Biochemist: Which surface of the bacterial flagellar protein FlgN does this 78-residue minibinder cover?

The target sequence: MKNQLRNFIEILKLELDDLQEDIHTLKKICDHKLKDGLITNYVHMENMALYENELHAINSFRDILNETTLEGFESLDKLMHHIDENFKIAMKSCGYAKAGHICIERKMLKVAKYVKGE

The starting binder: MKKKKKSSKYTKKKKKKLMKLAEKKKKEELEIFGEDELVVYYFERIFEMAKRNKDLDEEEVNQIADSFKESLIFLYNQ

Modelled complex:
Amino acid sequence: MKNQLRNFIEILKLELDDLQEDIHTLKKICDHKLKDGLITNYVHMENMALYENELHAINSFRDILNETTLEGFESLDKLMHHIDENFKIAMKSCGYAKAGHICIERKMLKVAKYVKGE
Amino acid sequence: MKKKKKSSKYTKKKKKKLMKLAEKKKKEELEIFGEDELVVYYFERIFEMAKRNKDLDEEEVNQIADSFKESLIFLYNQ
Repeated sequence: MKNQLRNFIEILKLELDDLQEDIHTLKKICDHKLKDGLITNYVHMENMALYENELHAINSFRDILNETTLEGFESLDKLMHHIDENFKIAMKSCGYAKAGHICIERKMLKVAKYVKGE
Repeated sequence: MKKKKKSSKYTKKKKKKLMKLAEKKKKEELEIFGEDELVVYYFERIFEMAKRNKDLDEEEVNQIADSFKESLIFLYNQ
């Protein structure tokens, strides 16, 4: 049980790193499109704002993972519920980042399935 | 400058046309990716952009839709 919870957190952090890298690549592509005249300044601004909101959500979620003590959780499902509830609160207080929330939920479910199959 | 875009009738027609284009793009992506929550969210942003920016045109809607398709390719397959 304790190894499963620790593996879940560590693997999830790696998945968040991959997600952040993908978003940084999207930002680079967006900058290149603006430079090449393929998008307007307005389209560039809207896309960058979306990507920045997604990065903000990922960073907030990572902070929750780092602040969560694993002792006292009786199951992975209870740990996941705790993390998700804290994330919902953080997103409400700091602004809503729905796309980031969707991506993070997918990663959390993916990692949970992987860890349970160990 | 309201007269730059003519009358409110002209503005309503342009907005309706943009909303129809956004709906068409959303349907196309849903056929590719299925009923995906991220697809719905991204393409509903086009409707919000049209509400905020009365100068949004069809070329910009196409550019935004292409950008969202790229985002889905990166994020959906992860």

Structural biologist: A mostly helical surface mixing hydrophobic, polar and charged side chains, which the binder meets mainly through its second and third helices. Every structure and binding effect we discuss is computed rather than measured.

Biochemist: In the model, do the binder edits E37L and Q63V tighten or loosen the complex?

Structural biologist: They loosen the modelled complex greatly. In the parent sequence, meaning the best design so far, Glu37 rests against target Ile102. Binder Gln63 hydrogen-bonds to the backbone of target Leu38 and Thr40 while touching Ile39 and Val43. Valine cannot make those side-chain bonds, which may matter, but the variant has no reliable placement and neither edit is isolated.

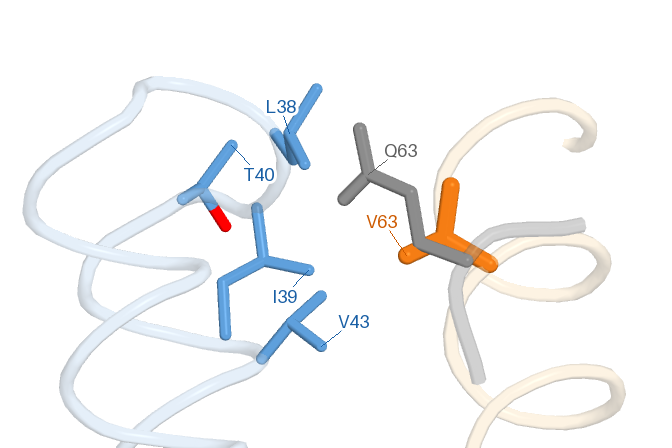
Q63V beside target Leu38, Ile39, Thr40 and Val43, with the old side chain gray, the new one orange and target residues blue. Each close-up shows one of several predicted models, with close polar atoms joined by dashes; the text goes by what most predictions agree on, which may be fewer bonds.

Biochemist: Would you tag the M49N variant better, worse or a tie?

Structural biologist: A predicted tie, so the parent sequence stays. Met49, in binder helix 2, lies against target Glu46, whereas asparagine hydrogen-bonds to target Tyr42. Binder Arg52 loses its salt bridge to Glu46, and binder Tyr42 loses contact with target Ala99, so gains and losses may cancel.

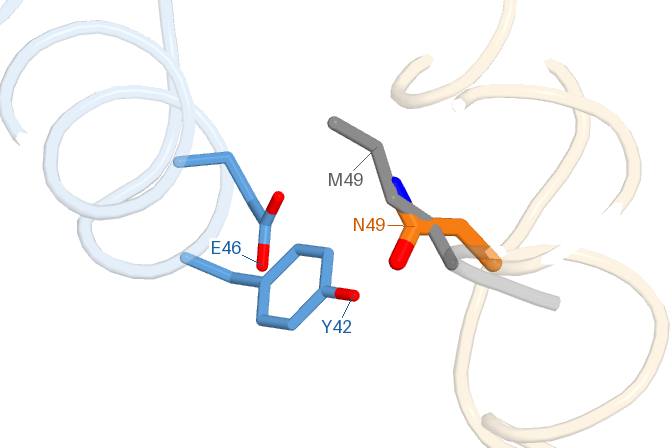
M49N with target Tyr42 and Glu46.

Biochemist: Could Y41E, M49E and S67H give the binder a tighter hold?

Structural biologist: No, a far looser predicted hold, with no dependable pose. Binder Tyr41 normally covers target Lys98 and Ala99, and binder Ser67 hydrogen-bonds to target Asn47. The edits remove a ring, enlarge a small polar residue and put negative charge near target Glu46; any of these could hurt.

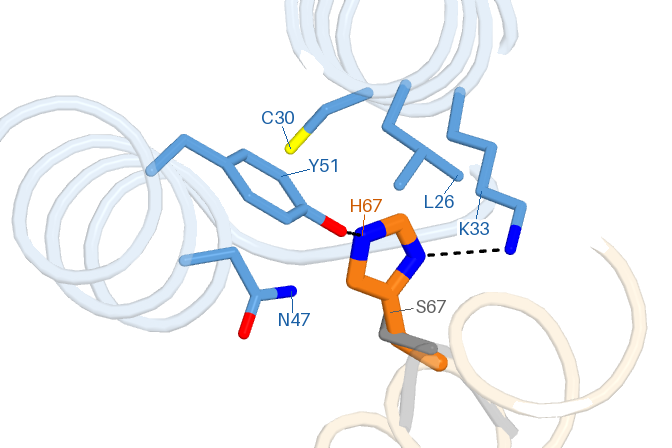
S67H with target Lys33, Asn47 and Tyr51.

Biochemist: Does S71N tighten or loosen the computed complex?

Structural biologist: Neither; it is about unchanged, and the edit is set aside. In binder helix 3, asparagine keeps serine's hydrogen bond to target Tyr51 and adds packing against it. Binder Leu75 meanwhile loses target Cys103, perhaps offsetting that.

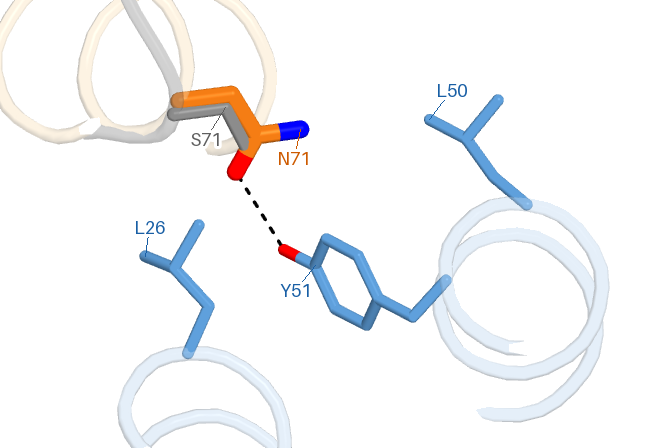
S71N with target Leu26, Leu50 and Tyr51.

Biochemist: Better, worse or tie for Q63D, I64V and Q78S?

Structural biologist: Far worse in the prediction, which cannot place the binder with confidence. In the parent sequence, Gln63 and Ile64 both touch target Val43, and Gln78 hydrogen-bonds to target Asp22. All three replacements are shorter and may fall out of reach, and aspartate also lacks glutamine's hydrogen-bond donor.

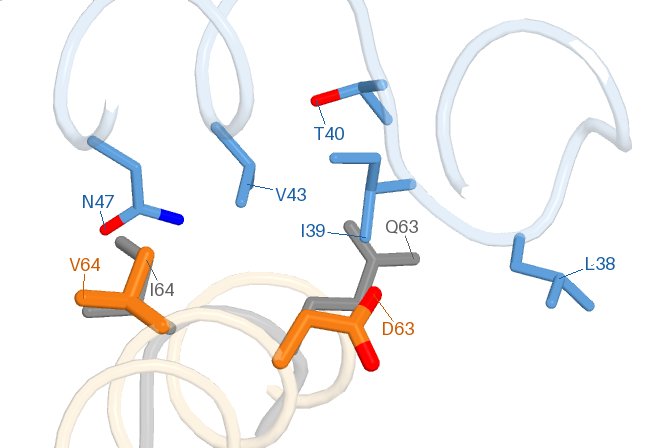
Q63D and I64V with target Leu38, Ile39, Thr40 and Val43.

Biochemist: Could Y41F, E60D and Q63N strengthen the hold?

Structural biologist: No, the expected hold is much looser, and the new contacts are uncertain. Binder Glu60, like Gln63, hydrogen-bonds to the target loop at Thr40. Both keep their functional groups but lose a carbon, so reach may matter, although the loss of binder Tyr41's hydroxyl could also contribute.

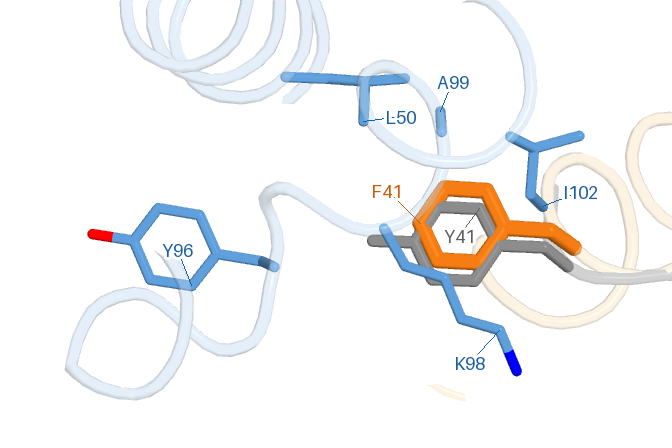
Y41F with target Lys98, Ala99 and Ile102.

Biochemist: Do D36S, Y41K and E60I tighten or loosen the complex?

Structural biologist: They loosen it sharply in the model, leaving no trustworthy pose. Serine cannot replace binder Asp36's salt bridge to target Arg106, nor isoleucine the hydrogen bond to target Thr40. The new lysine might also repel target Lys98.

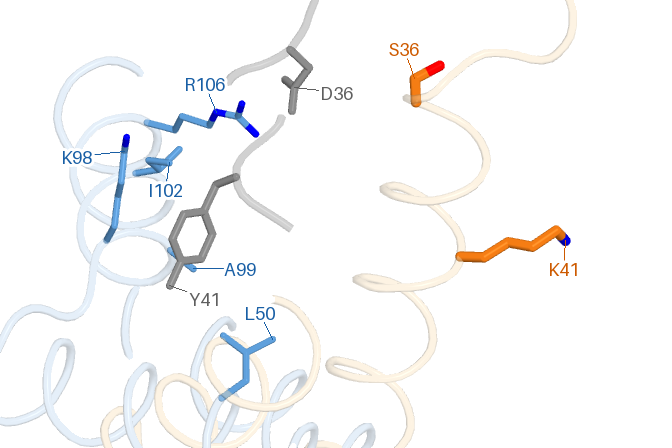
Y41K and D36S laid onto the parent's pose, with target Lys98, Ala99 and Arg106.

Biochemist: How would you tag Q63L with S67Q?

Structural biologist: Worse, by a large predicted margin. Leucine gives up binder Gln63's means of bonding to the target backbone, and glutamine may be too long where serine meets target Asn47. Without a credible pose, both remain inferences.

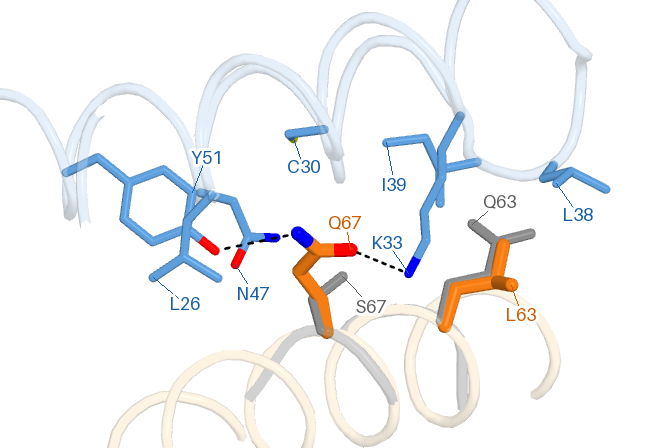
Q63L and S67Q with target Leu38, Ile39 and Asn47.

Biochemist: Could E60Y alone give a tighter hold?

Structural biologist: No, a far looser one is predicted, with no settled binding arrangement. Glu60, in binder helix 3, fits against target Thr40 and Val43. A bulky ring probably cannot reproduce that fit along with the carboxylate's hydrogen bond.

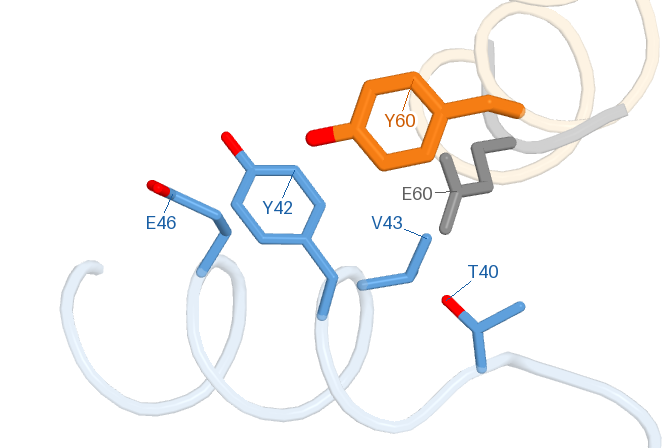
E60Y laid onto the parent's pose, with target Thr40, Tyr42 and Val43.

Biochemist: Does E37W tighten or loosen the modelled complex?

Structural biologist: It loosens it greatly. Binder Glu37 touches target Ile102, but tryptophan yields no convincing pose. The large ring may not fit here, even beside a hydrophobic neighbour.

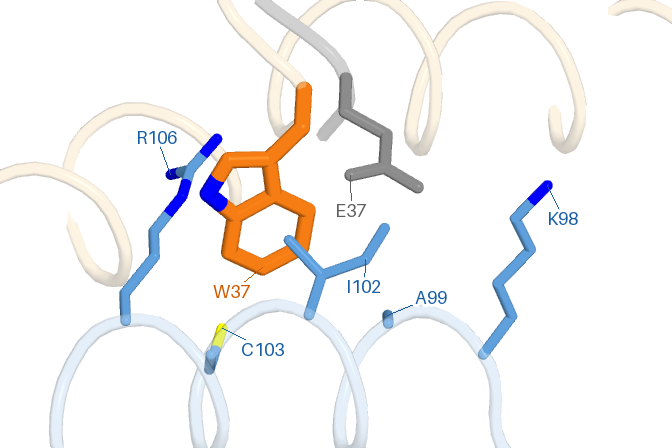
E37W laid onto the parent's pose, with target Lys98, Ile102 and Arg106.

Biochemist: Better, worse or tie for E70T, S71N and F74I?

Structural biologist: Better in the prediction, and this becomes the parent sequence. Binder Thr70 gives up glutamate's salt bridge to target Lys33 and only grazes that area. Binder Asn71 bonds to target Tyr51 and nestles against it and Leu26. Binder Ile74 keeps phenylalanine's contacts with target Asp22 and Leu26 but drops Thr25 and Ile29, while binder Phe68 eases off target Leu50. Those losses make the gain hard to explain. Since S71N alone ties, the other edits or the combination seem necessary.

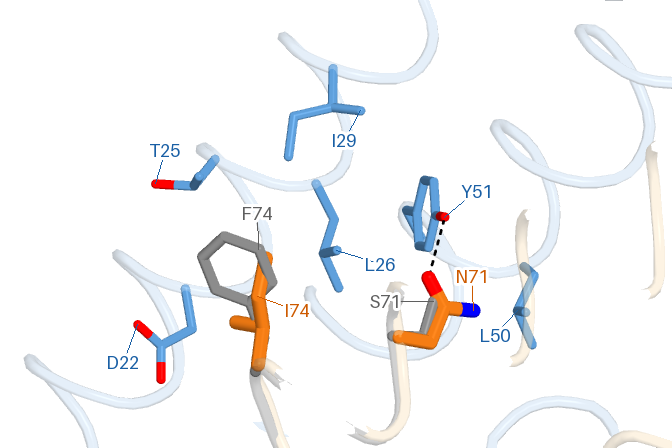
F74I and S71N with target Asp22, Leu26, Ile29 and Tyr51.

Biochemist: Could F68Y tighten the hold?

Structural biologist: Yes, the computed hold is tighter, and the edit is carried forward. Either ring only brushes target Asn47 and Leu50, so local contacts do not explain it. Further along helix 3, binder Tyr76 gains packing against target Arg106, suggesting an indirect effect.

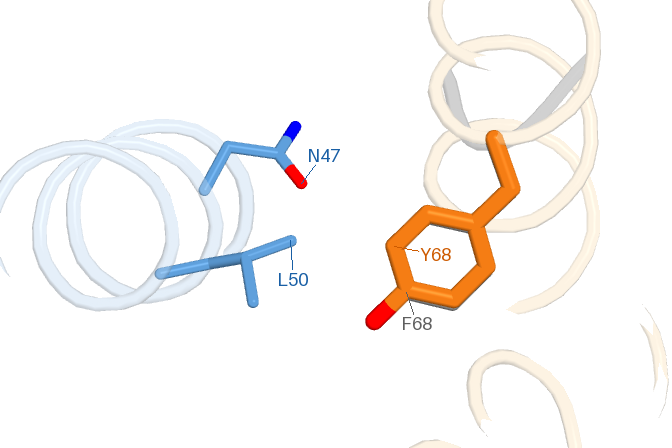
F68Y with target Asn47 and Leu50.

Biochemist: Does E60L tighten or loosen the complex?

Structural biologist: It loosens the modelled complex. Leucine touches target Thr40 and Tyr42, but loses glutamate's hydrogen bond to Thr40 and contact with Val43. Hydrophobic packing seems a poor substitute here.

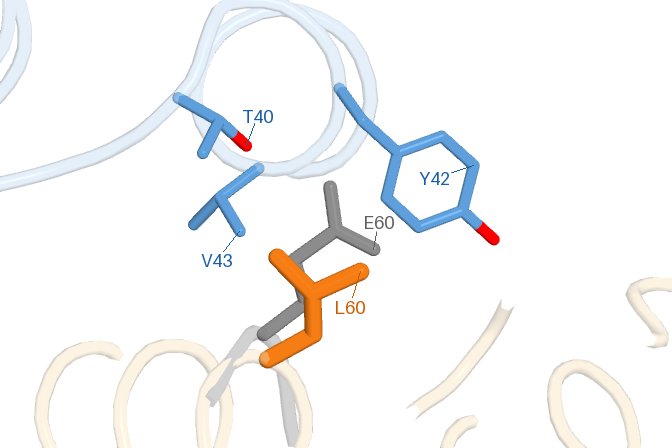
E60L with target Thr40, Tyr42 and Val43.

Biochemist: Which tag fits the trial of L38M, E60M and Q63I?

Structural biologist: Far worse by prediction, with the binder's position unresolved. Binder Leu38 normally sits against target Ala99 and Ile102. Methionine might alter that fit, while the other edits remove both polar groups that bond to the target's Thr40 loop.

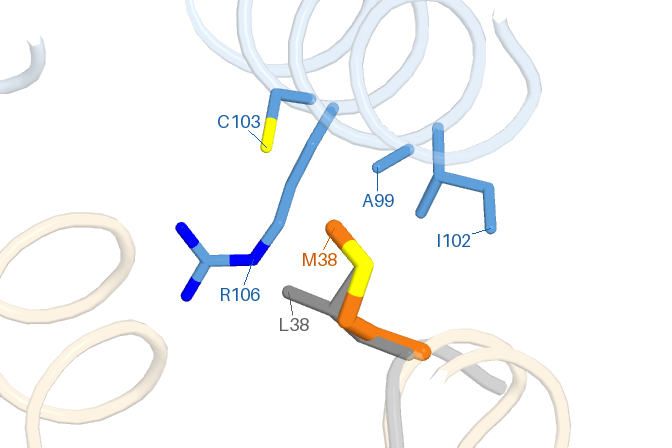
L38M with target Ala99, Ile102 and Cys103.

Biochemist: Could M49I and Y76W give a firmer hold?

Structural biologist: No, the predicted hold stays similar, so neither is kept. Binder Ile49 adds target Tyr42 to methionine's contact with Glu46, and binder Tyr68 settles against target Leu50. But tryptophan loses Tyr76's hydrogen bond and packing with target Arg106 and finds no lasting partner, possibly cancelling those gains.

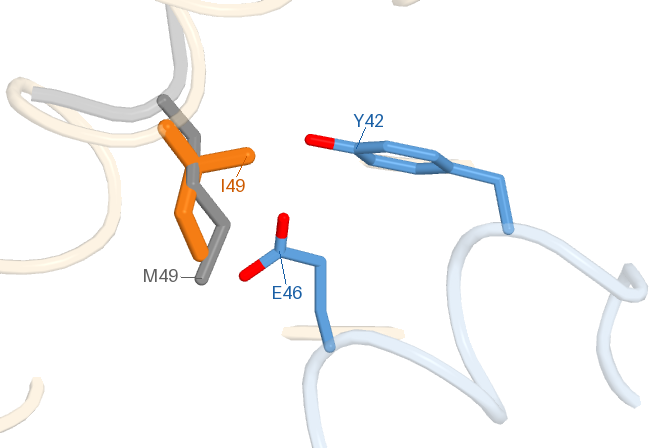
M49I with target Tyr42 and Glu46.

Biochemist: Does S67V tighten or loosen the computed complex?

Structural biologist: Neither appreciably, and the parent sequence stands. Valine trades serine's hydrogen bond to target Asn47 for packing against it. Binder Arg45 gains a bond to target Glu46's backbone, and binder Thr70 engages target Ile29 and Lys33. The serine bond appears replaceable.

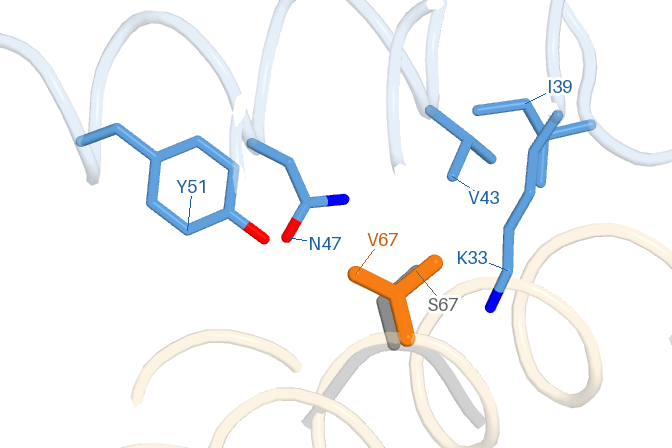
S67V with target Lys33, Val43 and Asn47.

Biochemist: Better, worse or tie for D36P, R45Y and Q63H?

Structural biologist: Much worse in the model, with no reliable docking. The edits remove the charges that pair binder Asp36 with target Arg106 and binder Arg45 with target Glu46, and replace Gln63's amide with a ring. Their effects cannot be separated.

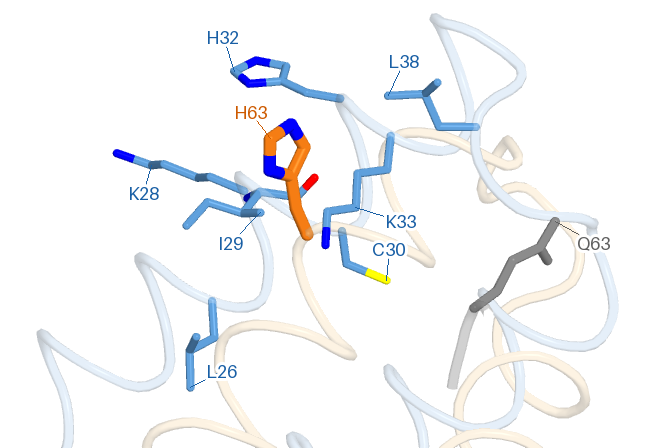
Q63H laid onto the parent's pose, with target Ile29, Lys33 and Leu38.

Biochemist: Could E37P and I64F give a tighter hold?

Structural biologist: Yes, a tighter predicted hold, and both are kept. Proline retains glutamate's contact with target Ile102 and may steady the start of binder helix 2. Where Ile64 touches only target Val43, phenylalanine also spans target Tyr42, Glu46 and Asn47. Binder Arg45 gains a bond to target Glu46's backbone, and binder Met49 reaches target Tyr42. Broader packing plausibly helps, though neither edit is tested alone.

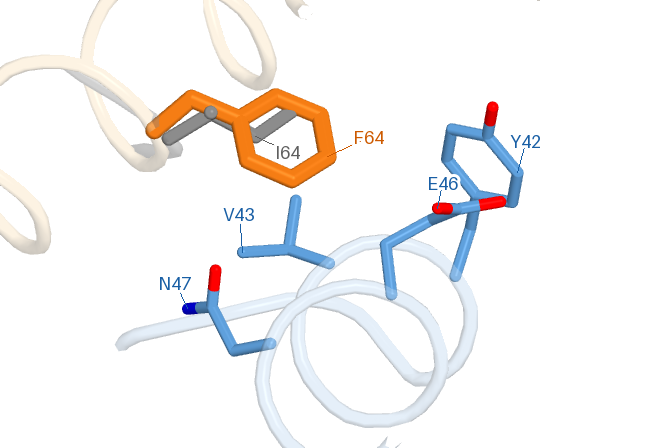
I64F with target Tyr42, Val43, Glu46 and Asn47.

Biochemist: Which design is best overall?

Structural biologist: The one carrying E37P, I64F, F68Y, E70T, S71N and F74I. It is predicted to bind far better than the start, with a confidently modelled interface.

Its sequence: MKKKKKSSKYTKKKKKKLMKLAEKKKKEELEIFGEDPLVVYYFERIFEMAKRNKDLDEEEVNQFADSYKTNLIILYNQ

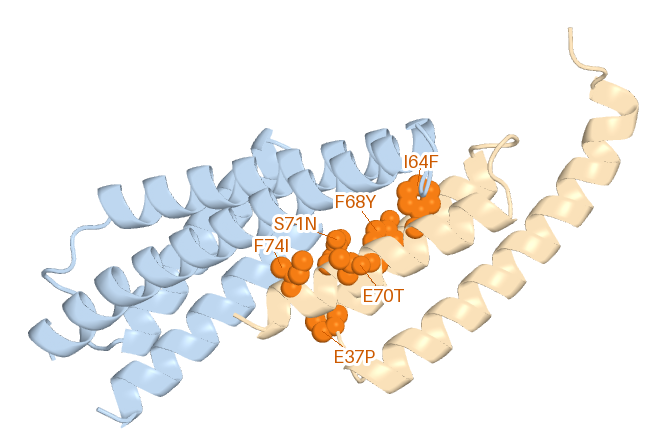
The final complex, target pale blue and binder pale orange, with side chains that differ from the start as orange spheres.

Biochemist: What does this target want from a binder?

Structural biologist: The predictions favor broad packing flanked by polar contacts. In helix 2, binder Pro37, Leu38 and Tyr41 cover the target patch around Ala99 and Ile102, while binder Arg45 pairs with target Glu46. In helix 3, the favored design has aromatic Phe64 over target Val43, Asn71 bonding to target Tyr51, Ile74 against target Leu26, and Tyr76 on target Arg106. Tyrosine is preferred to phenylalanine at binder position 68, despite little direct contact.

At the target's Thr40 loop, the predictions favor the binder's long, hydrogen-bonding Glu60 and Gln63. Single edits support Glu60; every Gln63 replacement fares badly, but always alongside other edits. Binder positions 49 and 67 tolerate some modest changes. The predictions argue against tryptophan at binder position 37, and against shortening the loop-binding pair or making it hydrophobic.